Target, the anticodon-binding domain-containing protein from Heligmosomoides polygyrus: MRPLVAPIKCSVLPISANERLNPIIDAVREELARYDLSYRVDDSAGSIGRRYARTDEIGIPFGVTVDFESEKEPWTVTLRHAESMEQIRLDLTELGSVVSALVSERMDWKTAQQKYPKFEAKSD

Starting nanobody, numbered sequentially along the chain: QVQLVESGGGLVQAGGSLRLSCGASGTIEPALYMGWYRQASGKQRELVASILRDGSTYYADSVKGRFTISRDNAKNTVYLQMNSLKPEDTAVYYCKAYLYVSGPLHAYWGQGTQVTVSS

Backbone model:
């Protein structure tokens, strides 16, 4: 489903239930709301990989993950593109504008990948 | 130009109290996030307490029940009331804010204020 027409634009995926992530999660929610980007928080049981799969199954085009790296200064999040299953890491201050541009098709995913560091666990 | 200005630090006896203030100047709308961090000598900077625009708060476990964060949105100012101070609270305290300035969100840090708690 094209991001432009998806009813929910983002999943917000905390890596842990630890309340120390709450300020960052709340800031992500406010940043997305500022740009009129619909979202849902997925704090369900299971691994992050299972929550990515759930995001894909219900047609949500982007996943925003808050992990323990996110709380190191400056605050960052990862942004996952459901169609390609690729991820980038970006500063929280750029999240709303980047996702808004991707959803409105003012920017394609390839351009975002050129601008921001790729995120991947233990790749070769 | 946005500036964060901290005040209220100083020397205090264990069991005493201090109130820190941090004002954000040069901005129109209230900060999305304001927080107090501290860095003791030889230690990593740590989050002490934070408060969102809507008043939601977070406290580090080491300060719960002793410290209270609050904000005045009209002044874009955050406060940290520090009660029952311990020598372990000795650190430089930094204010941080996330502010919308001319559209995009920006993070700002204050210069820090020293808090010293003598035994």
């Amino acid at each position: 489903m094209r991001p432009l027409v998806a009813p929910i634009k983002c999943s917000v995926l905390p890596i842990s239930a630890n309340e120390r992530l709450n300020p960052i999660i709340d800031a992500v929610r406010e940043e997305l709301a500022r740009y009129d980007l619909s979202y849902r928080v997925d704090d369900s049981a299971g691994s992050i990989g299972r929550r990515y799969a759930r995001t894909d199954e219900i047609g949500i085009p982007f996943g925003v993950t808050v992990d323990f790296e996110s709380e190191k200064e400056p605050w960052t999040v990862t942004l996952r593109h459901a169609e390609s299953m690729e991820q980038i890491r970006l500063d929280l201050t750029e999240l709303g504008s980047v996702v808004s541009a991707l959803v409105s098709e003012r920017m394609d995913w390839k351009t975002a990948q050129q601008k921001y560091p790729k995120f991947e666990a233990k790749s070769d | 130009q946005v500036q964060l200005v901290e005040s209220g630090g100083g020397l205090v006896q264990a069991g005493g109290s201090l109130r820190l203030s941090c004002g954000a100047s040069g901005t129109i709308e209230p900060a999305l996030y304001m927080g107090w961090y501290r860095q003791a000598s030889g230690k990593q900077r740590e989050l002490v307490a934070s408060i969102l625009r809507d008043g939601s708060t977070y406290y580090a476990d080491s300060v719960k029940g002793r410290f209270t964060i609050s904000r005045d949105n009209a002044k874009n100012t955050v406060y940290l009331q520090m009660n029952s101070l311990k020598p372990e609270d000795t650190a430089v305290y930094y204010c941080k804010a996330y502010l919308y300035v001319s559209g995009p969100l920006h993070a700002y840090w204050g210069q820090g204020t020293q808090v010293t708690v003598s035994s």

All structures and binding changes described here are computed predictions, not experimental observations.

## Trial 1: L32->P

Binder L32, in CDR1, rests against target helix residues A27 and E30. The L32->P variant is predicted to bind the target far worse than the starting design, which remains the parent.

No reliable binding geometry emerges, so the new contacts are unknown. Proline shortens the nonpolar side chain and restricts the backbone, and either change could unseat the loop.

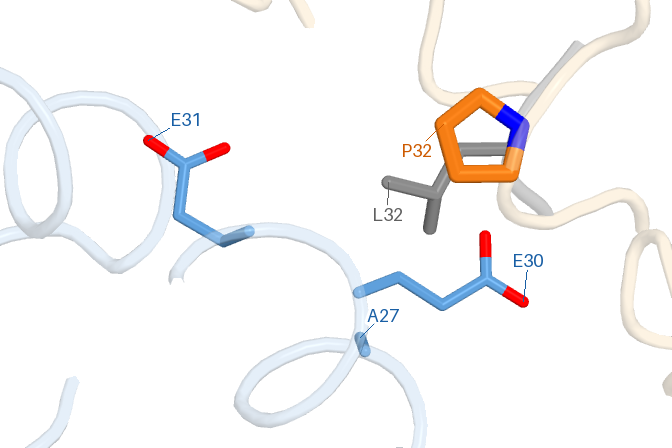
Binder mutation L32->P, with the old side chain in gray, the new one in orange, and target A27, E30 and E31 in blue. The close-ups each come from a single predicted structure, whose polar contacts are dashed; a bond that most other predictions lack is treated as absent in the text.

## Trial 2: R53->K

Binder R53, in CDR2, lies near another positive charge, target R34. With R53->K, the model gives about as tight a binder as the parent, and the mutation is not kept.

Lysine avoids R34 and only grazes target E30. It keeps the positive charge and adds little contact, which may be why so little changes.

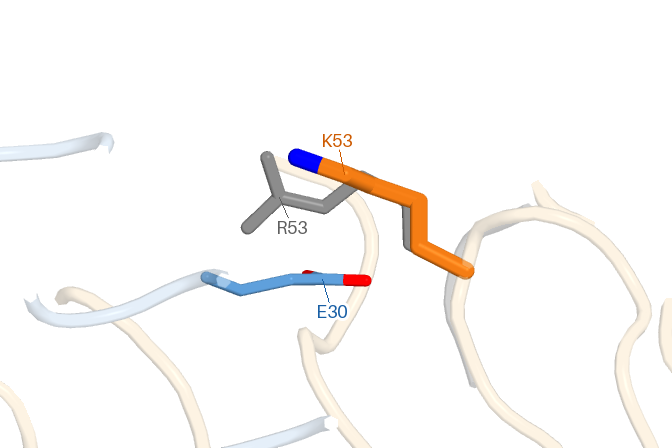
Binder R53->K beside target E30.

## Trial 3: L32->G and D54->E

Binder L32 contacts target A27 and E30, while D54, in CDR2, has no consistent partner. The binder with both mutations is predicted to underperform the parent by a wide margin and is dropped.

It cannot be placed on the target with any certainty. Glycine removes the side chain and probably loosens CDR1. As in trial 1, loss of the leucine is a plausible cause, although D54->E may contribute.

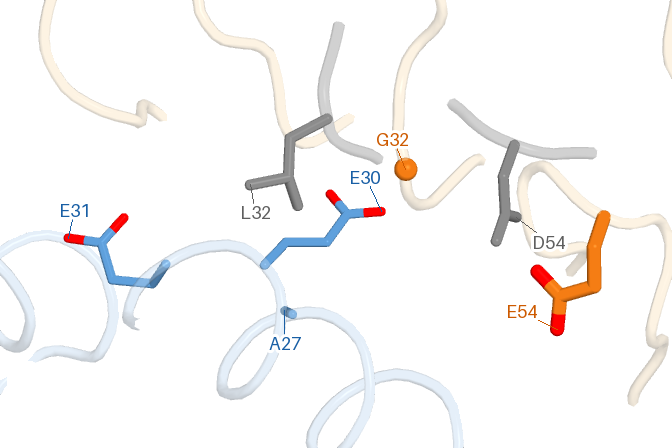
Binder L32->G and D54->E, with target A27, E30 and E31.

## Trial 4: Y33->F

Binder Y33, in CDR1, lies against target loop residue W75. Following Y33->F, the modelled complex shows improved binding, and this variant becomes the parent.

Phenylalanine keeps the W75 contact, so the contacts alone do not explain the gain. The tyrosine hydroxyl may have been partly buried without a good hydrogen-bond partner.

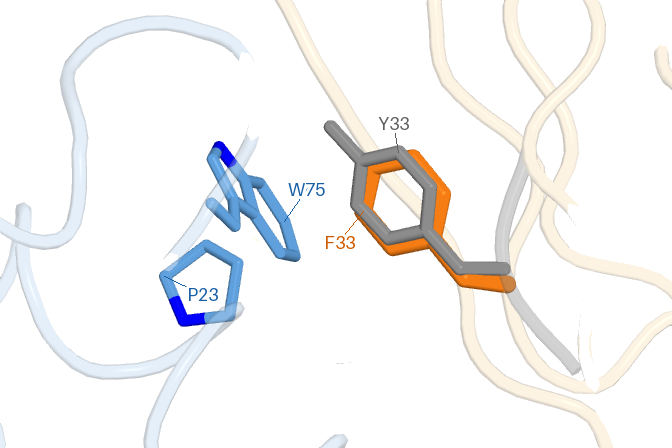
Binder Y33->F near target P23 and W75.

## Trial 5: Y98->I

Binder Y98, in CDR3, spans target W75, L92 and T93. For predicted binding, Y98->I is detrimental, and the parent stands.

Isoleucine reaches only W75, and binder L32 loses its contact with target A27. The β-branched side chain may fit awkwardly here and shift the neighbouring CDR1 loop.

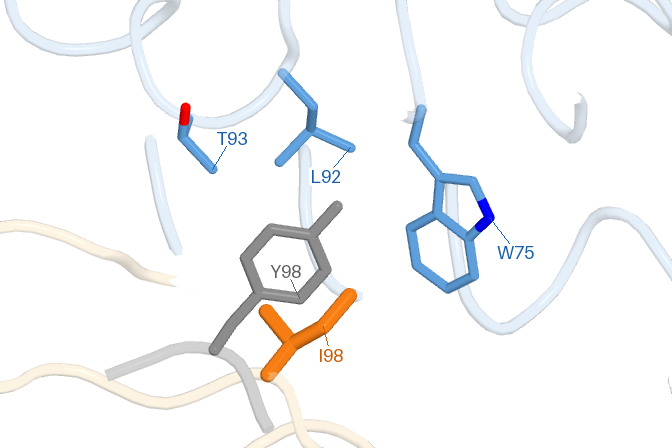
Binder Y98->I, with target W75, L92 and T93.

## Trial 6: Y58->Q

Binder Y58, in CDR2, covers target E19, R20 and P23. Computed against the parent, Y58->Q is strongly negative for binding and is discarded.

The model finds no dependable arrangement for the complex. A flexible, polar glutamine is probably a poor substitute for a broad ring lying across proline and the carbon stems of two charged residues.

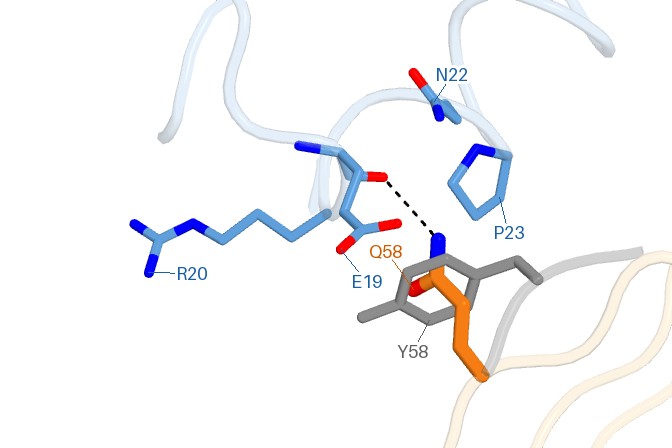
Binder Y58->Q, with target E19, R20, N22 and P23.

## Trial 7: I28->T and Y98->L

Binder I28, in CDR1, makes no lasting target contact, while Y98 touches target W75, L92 and T93. The double variant is predicted to bind the target better, and both mutations join F33 in the parent.

T28 also lacks a steady partner, and L98 contacts only W75. Isoleucine had the same single partner in trial 5, so contacts do not explain the difference. Leucine branches farther from the backbone and may fit better, or threonine may suit CDR1. The two effects are not separated.

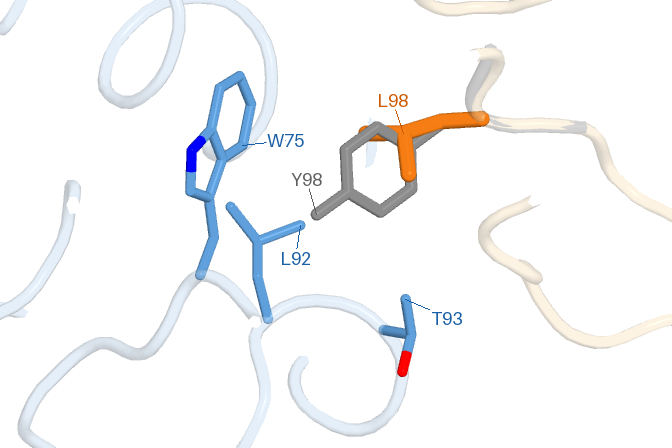
Binder Y98->L, with target W75, L92 and T93.

## Trial 8: Y100->D

Binder Y100, in CDR3, hydrogen-bonds to target E31 and leans on R34. Evaluating Y100->D gives a much looser predicted binder than the parent, so tyrosine stays.

The variant has no trustworthy bound structure. Aspartate removes the ring and the hydrogen-bond donor, and would bring negative charge toward target E30 and E31. Any of these could account for the loss.

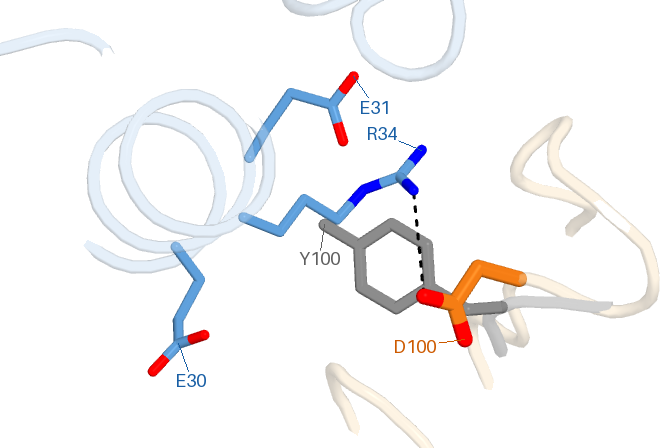
Binder Y100->D, with target E30, E31 and R34.

## Trial 9: K96->R

Binder K96, at the base of CDR3, lies along target E73 and forms a salt bridge with it. The binder with K96->R is predicted to fall far short of the parent and is not kept.

Arginine retains the salt bridge but loses the close packing. Its bulkier, flat guanidinium group may not fit where lysine does, though the contact change is small for so large a loss.

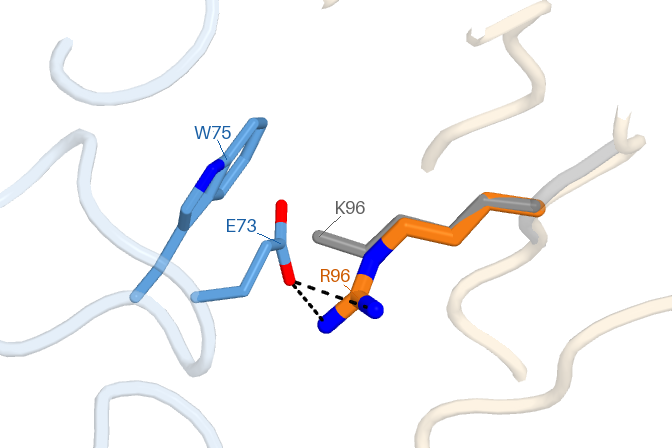
Binder K96->R near target E73 and W75.

## Trial 10: Y100->K and A107->P

In binder CDR3, Y100 engages target E31 and R34, while A107 just brushes target T93. Following these mutations, the complex shows severely impaired computed binding, and the parent is unchanged.

The placement is too uncertain to assign contacts. Lysine might pair with E31, but it lacks the ring and could repel R34, while proline may distort CDR3. The result fits a need for tyrosine at 100 without isolating it.

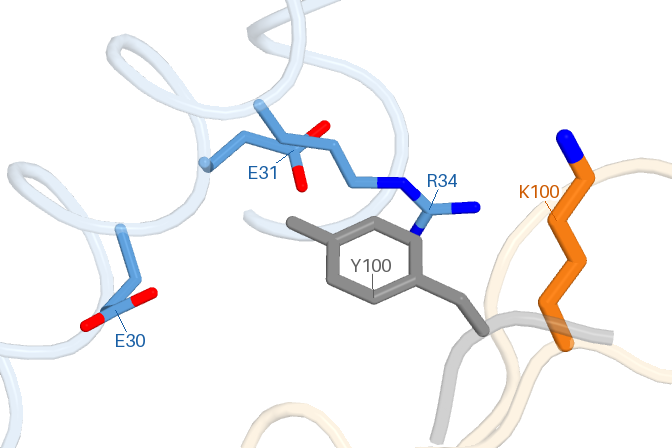
Binder Y100->K, with target E30, E31 and R34.

## Trial 11: D54->S and L98->Y

In the current parent, binder D54 sits near the similarly charged target E30, and L98 touches target W75. This pair of mutations is detrimental to predicted binding and is set aside.

Serine removes the charge and lightly touches E30, while tyrosine keeps W75 and regains target L92 and T93. These apparently favorable contacts do not explain the loss. With T28 still present, the result hints that leucine is preferable at 98, but D54->S could also be responsible.

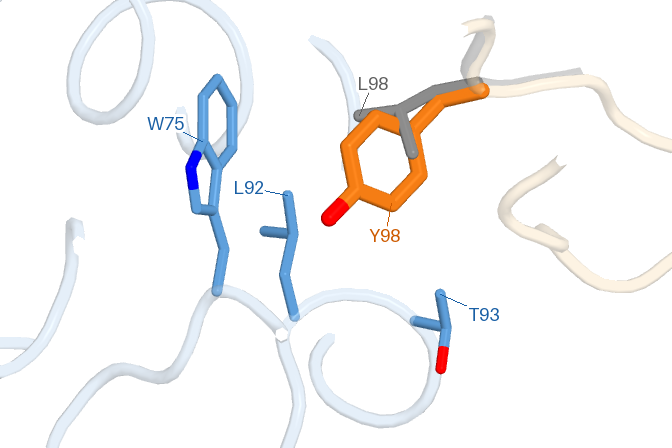
Binder L98->Y, with target W75, L92 and T93.

## Trial 12: L52->Y

Binder L52, in CDR2, sits against target D26. Compared with the parent, L52->Y has a negative computed effect on binding and is not carried forward.

Tyrosine contacts target P23, D26 and A27 and hydrogen-bonds to the backbone of P23 and A27. Meanwhile, binder L32 loses A27. The large ring may crowd CDR1 away from the helix, costing more than its new contacts provide.

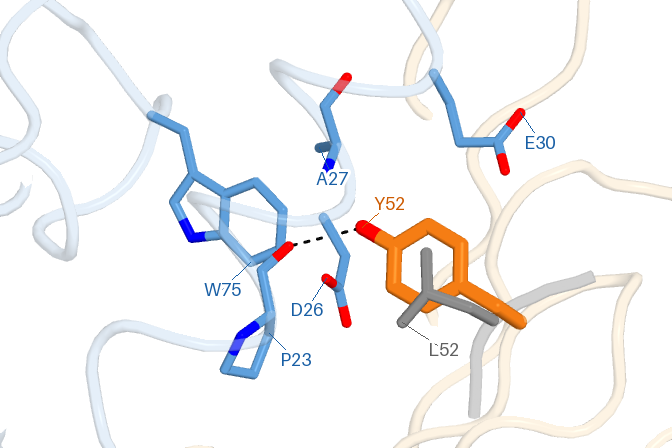
Binder L52->Y, with target P23, D26, A27, E30 and W75.

## Trial 13: F33->H and S50->I

Binder F33 rests on target W75, and S50, in CDR2, skims target P23. The double variant is expected to bind about as well as the parent, which is retained.

Histidine contacts target P23, A27 and W75 and hydrogen-bonds to D26. Isoleucine meets P23 and W75, and binder L52 also reaches P23. Binder R53, D54 and D61 no longer sit close to like charges. The cost of burying polar histidine may offset these gains, but the contacts leave the result unexplained.

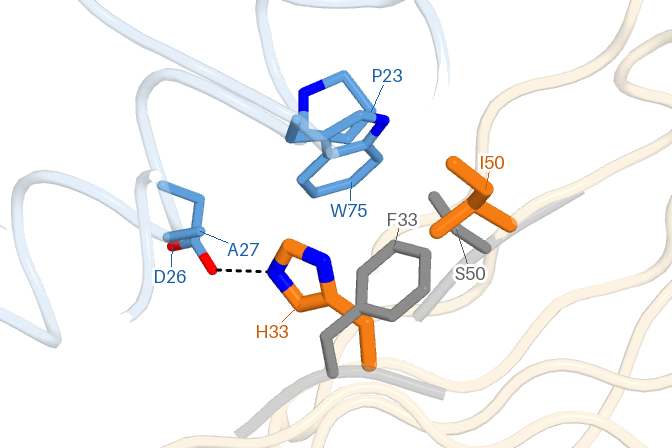
Binder F33->H and S50->I, with target P23, D26, A27 and W75.

## Trial 14: L52->N

Binder L52 contacts target D26 on the helix face. With L52->N, the result is a tighter predicted binder, which becomes the parent.

Asparagine hydrogen-bonds to D26. Binder F33 gains contact with target P23, and binder D54 is no longer close to target E30. A compact hydrogen-bond donor probably suits the D26 carboxylate better than nonpolar leucine or bulky tyrosine.

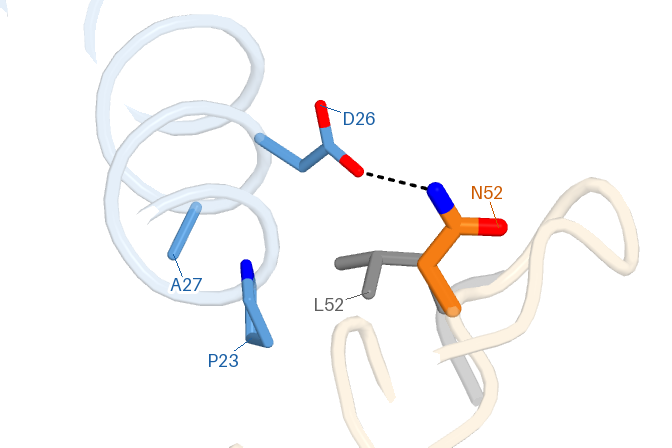
Binder L52->N, with target P23, D26 and A27.

## Trial 15: L105->A

Binder L105, in CDR3, presses against target T93. The binder with L105->A greatly underperforms the parent in the prediction, so leucine stays.

Alanine still touches T93, but the interface changes elsewhere. Binder N52 loses its hydrogen bond to target D26, and binder L32 and Y37 lose their packing against target E30 and E73, respectively. Binder D54 again approaches E30. The larger leucine may help hold the whole nanobody in position.

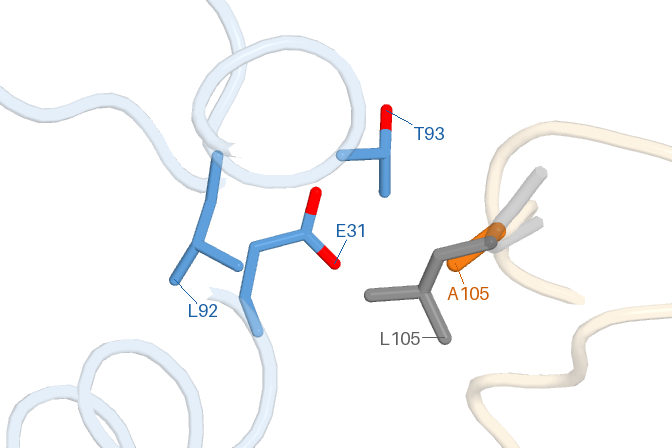
Binder L105->A, with target E31, L92 and T93.

## Final design

The best design comes from trial 14 and carries I28->T, Y33->F, L52->N and Y98->L. It is predicted to bind far better than the start, with a confidently modelled interface.

Final sequence: QVQLVESGGGLVQAGGSLRLSCGASGTTEPALFMGWYRQASGKQRELVASINRDGSTYYADSVKGRFTISRDNAKNTVYLQMNSLKPEDTAVYYCKALLYVSGPLHAYWGQGTQVTVSS

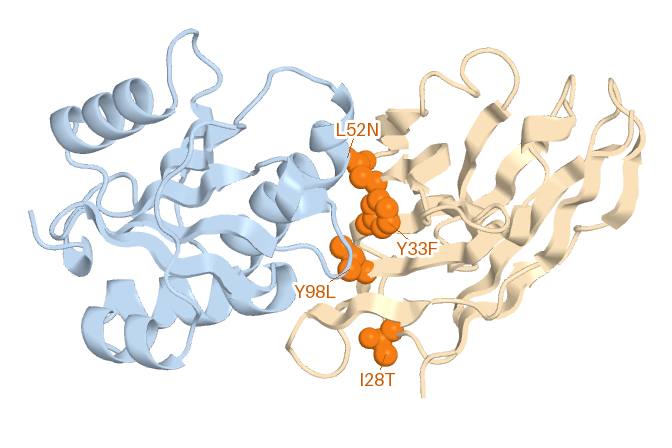
The final complex, with the target in pale blue, the binder in pale orange, and side chains that differ from the start as orange spheres.

## What the target favors

Along the target helix from E19 to R34, the predictions favor binder Y58 across E19, R20 and P23, a small polar asparagine at 52 facing D26, leucine at 32 against A27 and E30, and tyrosine at 100 engaging E31 and R34. In the final model, binder K64 and E29 flank this stretch with salt bridges to target E19 and R34, though neither position is tested.

Around target W75, they favor phenylalanine at binder position 33 and, less certainly, leucine at 98. Target E73 is better served by lysine than arginine at 96, with further contacts from framework Y37 and W109. Against target T93, position 105 does better with leucine's bulk.

The predictions argue against stripping the rings from 58 or 100, shrinking the leucines at 32 or 105, or placing tyrosine at 52 or isoleucine at 98. Extra contacts alone do not ensure better predicted binding, and side chains seem to do best when they suit their partner without displacing their neighbours.